The starting design is a 69-residue minibinder modelled against benzoate-coenzyme A ligase from Pseudomonadota, of which the sequence here may be a single domain.

Target: MQDEDGYFHFAARNDDMIVSSGYNIAGPEVEAALLSHDAVLECAVIGVPDDERGQIVEAHVVLTEGATDDALMVKTLQDHVKAQIAPYKYPRSVRFTEALPKTESGKIQRFKLKADR

Starting binder: PPNFPPAVIKDGGITIVDTDFIEKLFKAKSKNELIKFLSRRGVKSEKTRLKVIEEYAKMYGKEYLLLNQ

Folding the sequences together gives this model.
Amino acid sequence: MQDEDGYFHFAARNDDMIVSSGYNIAGPEVEAALLSHDAVLECAVIGVPDDERGQIVEAHVVLTEGATDDALMVKTLQDHVKAQIAPYKYPRSVRFTEALPKTESGKIQRFKLKADR
Amino acid sequence: PPNFPPAVIKDGGITIVDTDFIEKLFKAKSKNELIKFLSRRGVKSEKTRLKVIEEYAKMYGKEYLLLNQ
Repeated sequence: MQDEDGYFHFAARNDDMIVSSGYNIAGPEVEAALLSHDAVLECAVIGVPDDERGQIVEAHVVLTEGATDDALMVKTLQDHVKAQIAPYKYPRSVRFTEALPKTESGKIQRFKLKADR
Repeated sequence: PPNFPPAVIKDGGITIVDTDFIEKLFKAKSKNELIKFLSRRGVKSEKTRLKVIEEYAKMYGKEYLLLNQ
């Protein structure tokens, strides 16, 4: 439901902001940083609840063919995010999956990622 | 403070790599706290959550958490 919106994604919606340990992190900024890495075919970034930090950044990543979904890849992507934008903006949890949920027009449905946990 | 290695969790064909789980394991007072943490981090299968907790608790000398639920 929702909204509403006819009005404003221009204004950088608050639900794209992730507040982690008092830092404001824009999910789309982290997504763009991840997408700039050659191993990343597509991704989506959401904030998920965390008892100590309020929220953390969680990345859902589809890797290019041949890339390995392991802890080394996560470190590589985290270091890439730190270098491209800022040290505190990296995803603390990364899910590697074969596909992201999308509308018929190809838009990623982040609400389904949030509903799923 | 030392950096803990990430936990690698395979659940239903998805690989989840979480950089905070092992730190949580060291701070947890009960197995239920760890179950809740893994559920919030998207590990849907109860069997997988329990197996991951058992494996990492044994690895890091936290077996007492397995007895106190």

The binder lays its second strand alongside a target strand. Binder Thr15, Val17 and, in the following loop, Thr19 make backbone hydrogen bonds with target Phe96, Val94 and Arg92, respectively. Salt bridges lie nearby: binder Asp20 pairs with target Arg53 and Arg92, binder Lys27 with target Glu52, binder Arg41 with target Asp50, and binder Lys44 with target Asp116.

All structures and effects on binding here are computed rather than measured, reflecting a prediction of how well the interface holds together. Each trial makes one or two swaps in the current lead, the best binder so far.

Trial 1. What does D20Q/R41N do, in the loop after the second strand and in the second helix?

Prediction: It ranks lower. Binder Asp20 and Arg41 make salt bridges to target Arg53, Arg92 and Asp50, and with neutral amides in their place the binder cannot be positioned reliably. Lost charge pairing is a likely cause, though either swap could be responsible.

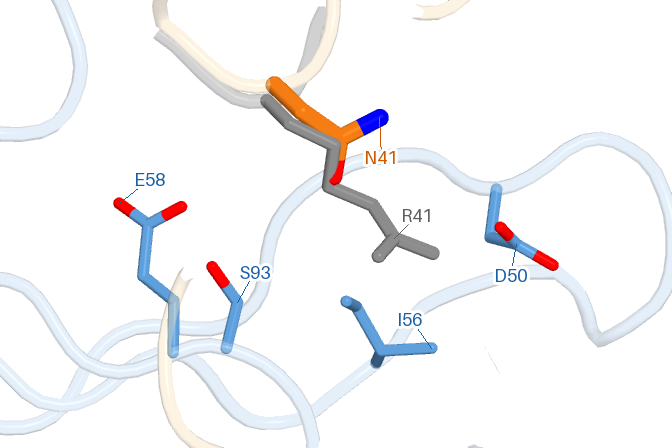
R41N overlaid on the earlier pose near target Asp50 and Ile56, with the old side chain gray, the new one orange and target residues blue. Each close-up shows one of several predicted models, with close polar atoms joined by dashes; a bond that most other predictions lack is treated as absent in the text.

Trial 2. How does V43Q fare in the loop after the second helix?

Prediction: Predicted binding is reduced. Binder Val43 only grazes target Arg95, yet the longer, polar glutamine leaves the docking uncertain. The contacts do not explain why.

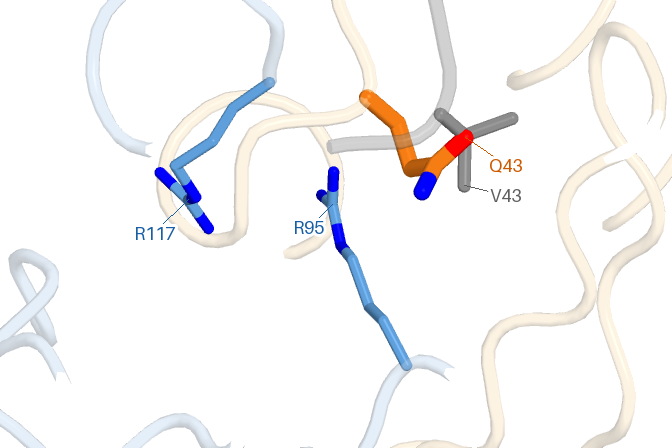
V43Q beside target Arg95 and Arg117.

Trial 3. What about D18E/R41K, which keeps the charges in the second strand and second helix?

Prediction: The pair is predicted to be harmful. Binder Asp18 brushes target Arg92 and Ser93, while binder Arg41 pairs with target Asp50 and rests on target Ile56. The variant has no dependable placement, which suggests that side-chain length or shape matters at one or both sites.

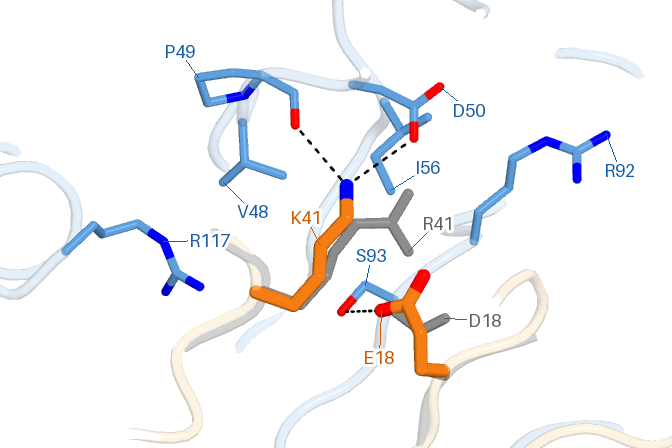
D18E/R41K with target Asp50, Ile56, Arg92 and Ser93.

Trial 4. What happens when R41A/V43A puts alanine at two nearby positions?

Prediction: Predicted affinity decreases, and no clear binding arrangement emerges. Alanine cannot reproduce the salt bridge from binder Arg41 to target Asp50. That is a plausible cost, but the trimming of binder Val43, near target Arg95, may also contribute.

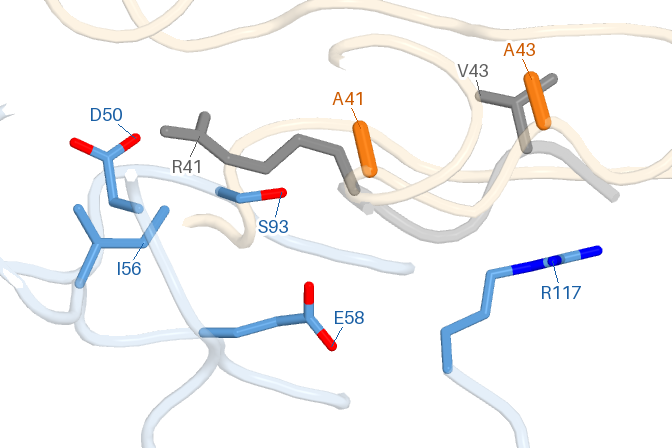
R41A/V43A overlaid on the earlier pose near target Asp50, Ile56 and Arg117.

Trial 5. How does the second strand, with its adjoining loop, respond to I16N/T19S?

Prediction: The variant ranks lower, and its position on the target is unresolved. Binder Ile16 lies against target Arg95, and binder Thr19 against target Arg92. Both swaps remove nonpolar surface that may cushion the long stems of these arginines.

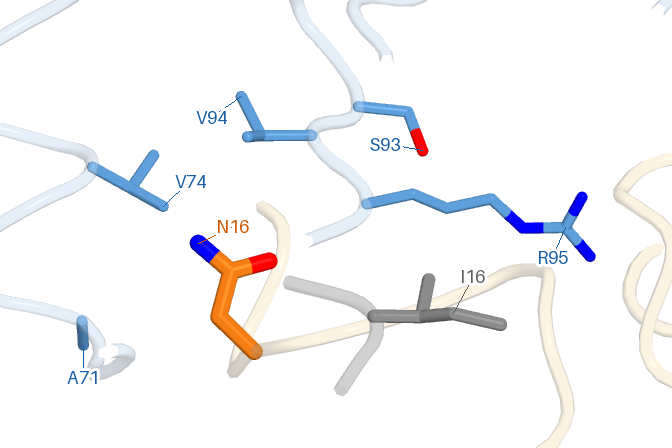
I16N overlaid on the earlier pose beside target Val94 and Arg95.

Trial 6. What comes of T19Q/R40A, in that same loop and the second helix?

Prediction: Predicted binding is greatly improved, and this becomes the current lead. Binder Gln19 keeps the backbone pairing and packing with target Arg92. It gives up threonine's side-chain hydrogen bond to that residue's backbone, and its longer amide bonds to target Gln78 instead.

Binder Arg40 only skims target Pro49, Asp51 and Arg117, whereas Ala40 makes a backbone hydrogen bond to target Arg117. Removing a positive charge may let that arginine approach. Binder Asp20 loses its packing against target Arg92. Both swaps gain a contact, so neither can take sole credit.

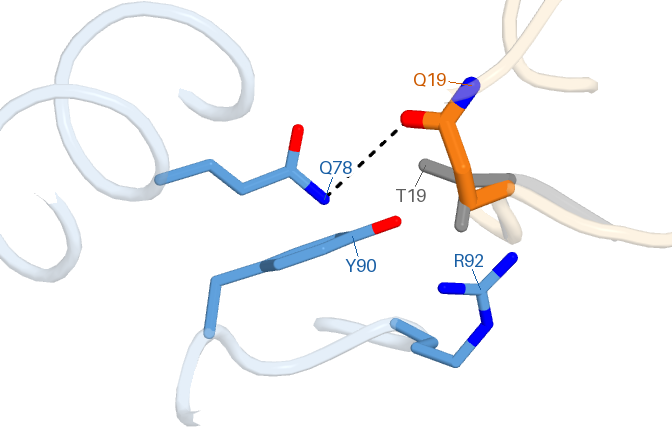
T19Q with target Gln78, Tyr90 and Arg92.

Trial 7. Where does D18Y, in the second strand, place the design?

Prediction: It ranks far lower. In the current lead, binder Asp18 hydrogen-bonds to target Ser93, and with tyrosine the complex is poorly defined. Neither larger replacement tried here has helped, so a short polar group may fit best.

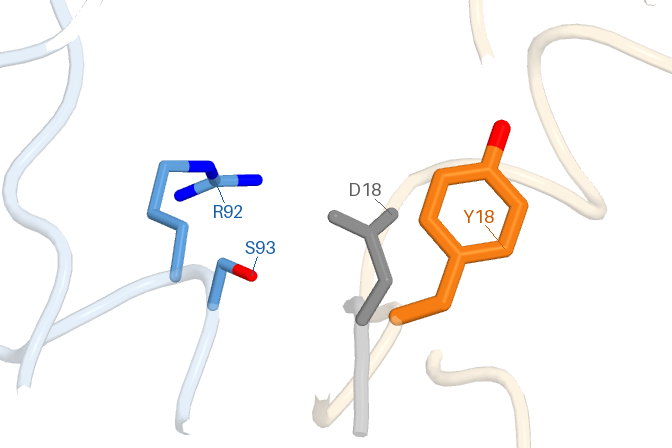
D18Y overlaid on the earlier pose beside target Arg92 and Ser93.

Trial 8. What is the effect of P6D, in the loop near the binder's amino terminus?

Prediction: Predicted affinity decreases sharply. Binder Pro6 has only a glancing contact with target Ala71, too little to explain why the aspartate variant finds no settled position. Proline's rigidity may help shape the binder itself.

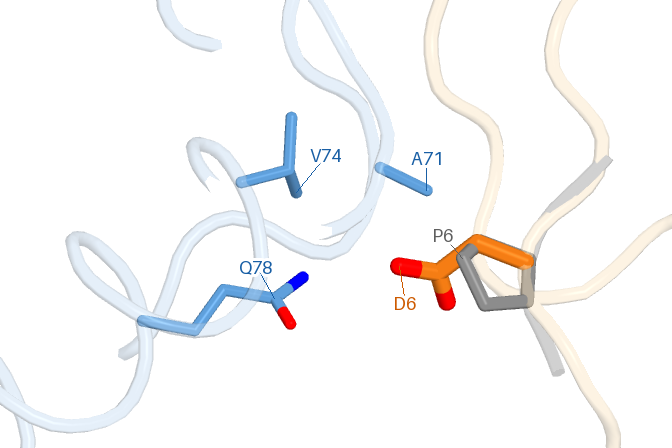
P6D overlaid on the earlier pose near target Ala71, Val74 and Gln78.

Trial 9. How does D11E/K44M fare, in the first strand and the loop after the second helix?

Prediction: It is predicted to be helpful, and both swaps join the current lead. Binder Lys44 forms a salt bridge with target Asp116 and leans on target Arg117, while Met44 packs against both. A neutral, flexible chain may suit these adjacent opposite charges. Binder position 11 has no steady target contact before or after, but its contribution cannot be excluded.

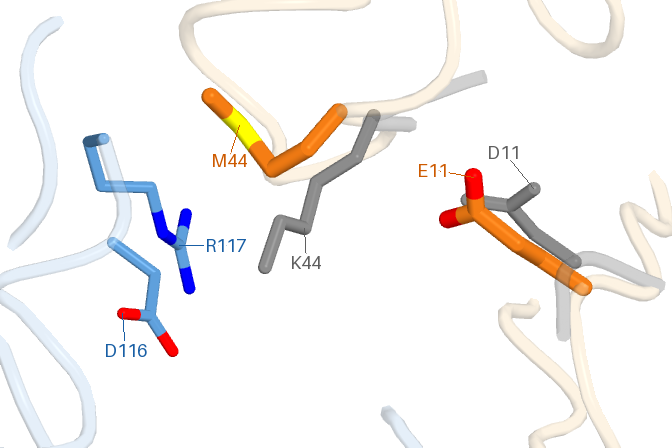
D11E/K44M with target Asp116 and Arg117.

Trial 10. What does R41K do on its own?

Prediction: Predicted binding is greatly reduced. Binder Arg41 pairs with target Asp50, rests on target Ile56 and bonds through its backbone to target Arg95. Lysine keeps the charge but yields no trustworthy complex, so arginine's reach and flat, hydrogen-bonding tip probably matter.

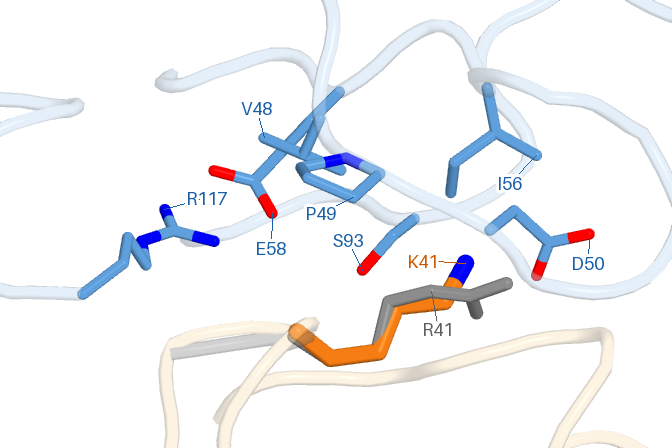
R41K overlaid on the earlier pose near target Asp50, Ile56 and Glu58.

Trial 11. What follows from V17L/Q19Y, along the paired strand and its loop?

Prediction: The design ranks far lower, with its docking in doubt. Binder Val17 fits against target Ala71 and Val74 while pairing with target Val94, and binder Gln19 bonds to target Gln78. Leucine may crowd the target helix, or tyrosine may fail to replace the amide's hydrogen bond.

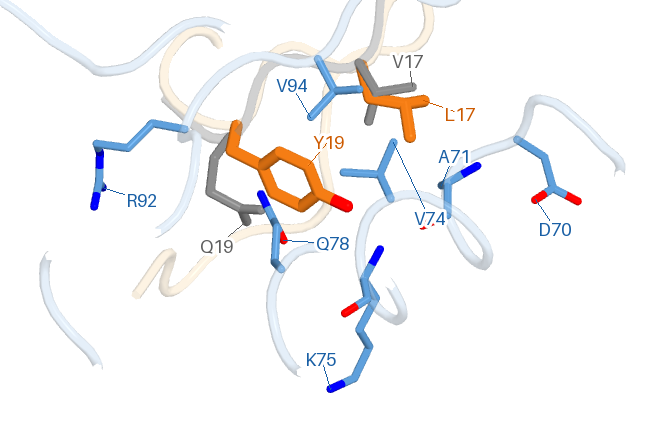
V17L/Q19Y overlaid on the earlier pose near target Ala71, Val74, Gln78 and Arg92.

Trial 12. And what of I16D/V17M, at neighbouring strand positions?

Prediction: This is predicted to be very harmful. Binder Ile16 contacts target Arg95, and binder Val17 contacts target Ala71 and Val74. Although aspartate could in principle pair with the arginine, the variant has no convincing fit. Both original side chains branch close to the backbone, which favors strands, so strand shape may suffer along with packing.

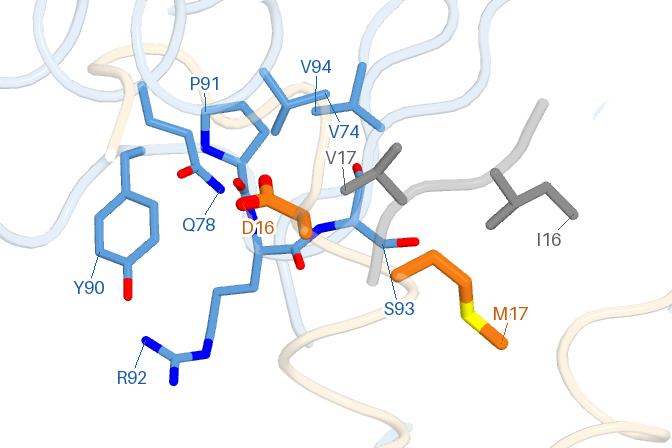
I16D/V17M overlaid on the earlier pose near target Val74, Ser93 and Val94.

Trial 13. What happens with Q19E/A40R, an acid in the loop and a base in the second helix?

Prediction: Predicted affinity decreases steeply, and the binder's placement becomes unclear. Glutamate cannot donate a hydrogen bond to target Gln78 as binder Gln19 can. The restored binder Arg40 may repel target Arg117, which bonds to the backbone of binder Ala40. The two effects are not separated here.

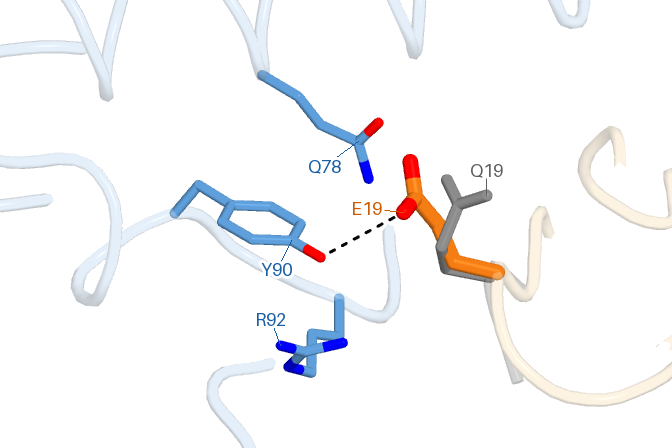
Q19E with target Gln78, Tyr90 and Arg92.

Trial 14. How does the second strand take T15W?

Prediction: The swap ranks far lower. Binder Thr15 hydrogen-bonds to target Asp69 and both pairs with and packs against target Phe96. Tryptophan gives no reliable arrangement, perhaps because it lacks the hydroxyl and is too bulky for the site.

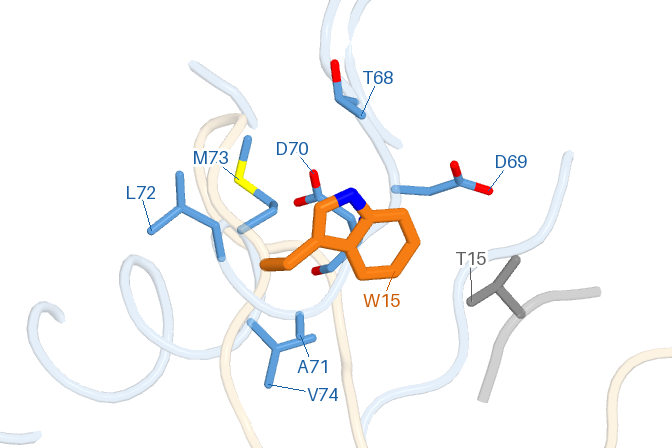
T15W overlaid on the earlier pose near target Asp69, Ala71 and Val74.

Trial 15. What does F37L do in the second helix?

Prediction: Predicted binding is much reduced, and the binding mode is uncertain. Binder Phe37 scarcely reaches target Asp50, so its contacts offer little explanation. The ring may instead support the binder's own fold.

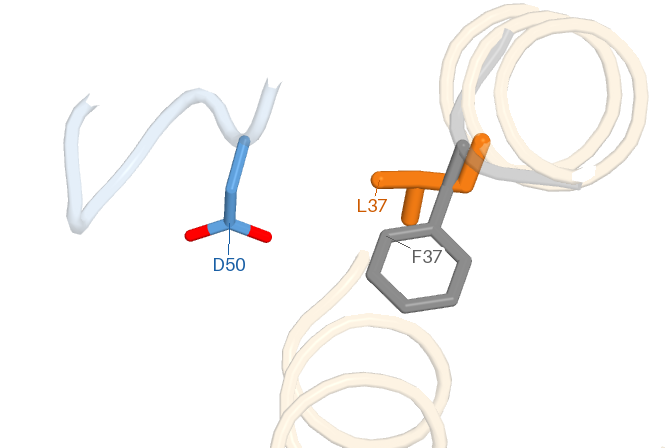
F37L near target Asp50.

Trial 16. What about I14D, early in the second strand?

Prediction: Predicted affinity increases, making this the current lead. Binder Ile14 sits loosely by target Arg95, Phe96 and Thr97. Asp14 packs against all three, with a salt bridge to target Arg95 and a hydrogen bond to target Thr97. Binder Glu11, carried from trial 9, now also pairs with target Arg95. A short acid appears to suit this polar, positively charged patch better than a hydrocarbon does.

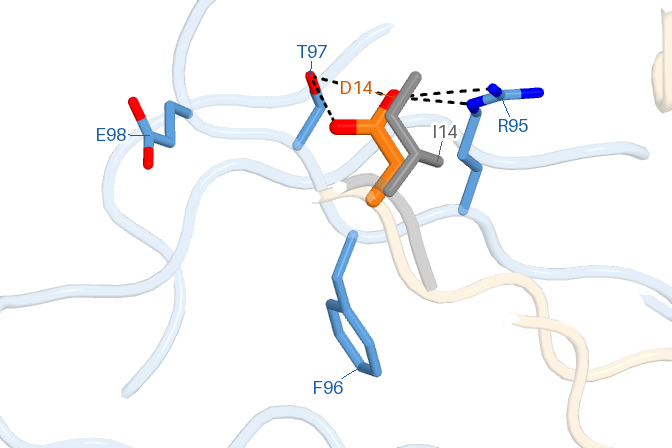
I14D with target Arg95, Phe96 and Thr97.

Trial 17. Where does E11G/K27E, in the first strand and first helix, leave the design?

Prediction: It ranks far lower and cannot be docked with confidence. Glycine removes the acid that pairs binder position 11 with target Arg95. Binder Lys27 pairs with target Glu52, so reversing its charge probably turns attraction into repulsion. Either change could account for the drop.

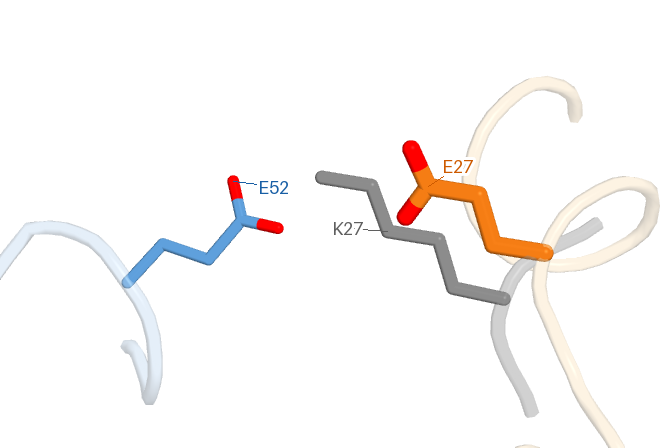
K27E beside target Glu52.

Trial 18. How does D14N/I16M fare in the second strand?

Prediction: The pair is predicted to be strongly harmful, leaving the interface ill defined. Binder Asp14 and Ile16 both contact target Arg95. Asparagine keeps aspartate's size but cannot form its salt bridge, and methionine is more flexible than isoleucine, so either may loosen the hold on that arginine.

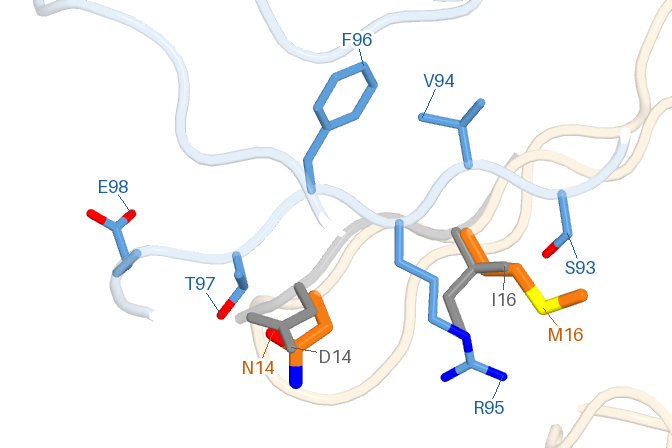
D14N/I16M with target Arg95, Phe96 and Thr97.

Trial 19. What is the effect of E11Q/I16A, with one swap in each strand?

Prediction: Predicted binding is heavily reduced, with no well-supported position for the binder. Glutamine lacks the charge that binder Glu11 offers target Arg95, and alanine lacks most of the surface that binder Ile16 lays against it. Every replacement of Ile16 has ranked lower, but always alongside another swap, so its importance remains an inference.

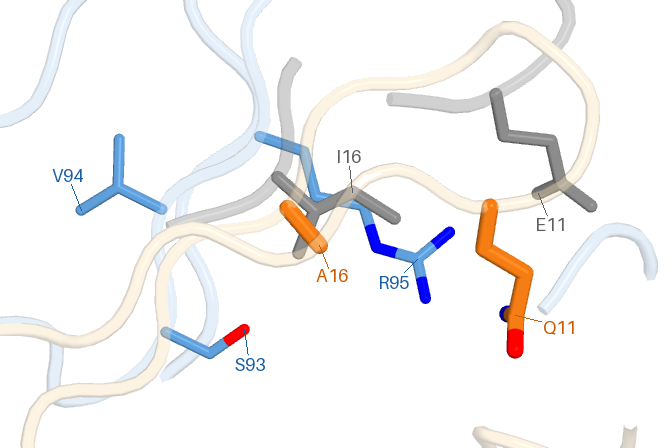
E11Q/I16A with target Ser93, Val94 and Arg95.

The best design overall comes from trial 16 and carries D11E/I14D/T19Q/R40A/K44M. It ranks far higher than the start, and its interface is predicted with confidence.

Final binder: PPNFPPAVIKEGGDTIVDQDFIEKLFKAKSKNELIKFLSARGVMSEKTRLKVIEEYAKMYGKEYLLLNQ

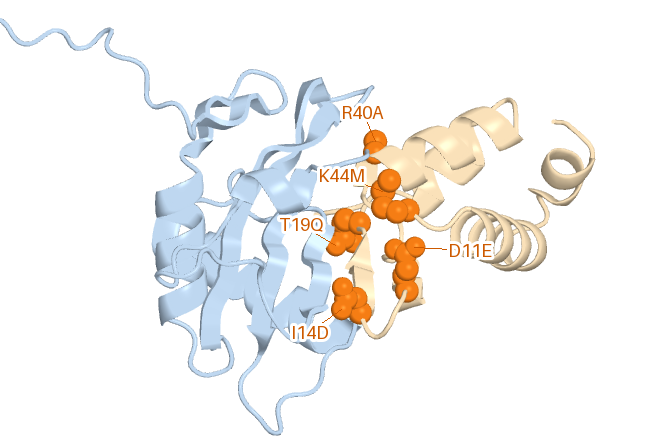
The whole final complex, with the target pale blue, the binder pale orange and side chains that differ from the start as orange spheres.

For this target, the predictions favor a binder strand and loop that pair with the backbone of target Arg92, Val94 and Phe96. Along that strand they favor compact side chains: Thr15 for a hydrogen bond to target Asp69, branched nonpolar Ile16 and Val17 for packing, and Asp18 for target Ser93. In the loop, Gln19 supplies a neutral amide long enough to reach target Gln78.

Around the strand, they favor matched charges. Acids at binder positions 11 and 14 meet target Arg95, binder Asp20 meets target Arg53 and Arg92, and binder Lys24, Lys27 and Arg41 meet target Asp51, Glu52 and Asp50, respectively. Single swaps support aspartate at position 14 and arginine over lysine at position 41. Near target Arg117, neutral binder Ala40 and Met44 are favored, although each arrives with a second swap.

The predictions argue against bulky rings at binder positions 15 and 18, and against neutralizing or reversing the charges that face target Arg95 and the acidic loop. They also favor keeping binder Pro6, Phe37 and Val43, where swaps reduce predicted binding even though these residues hardly contact the target.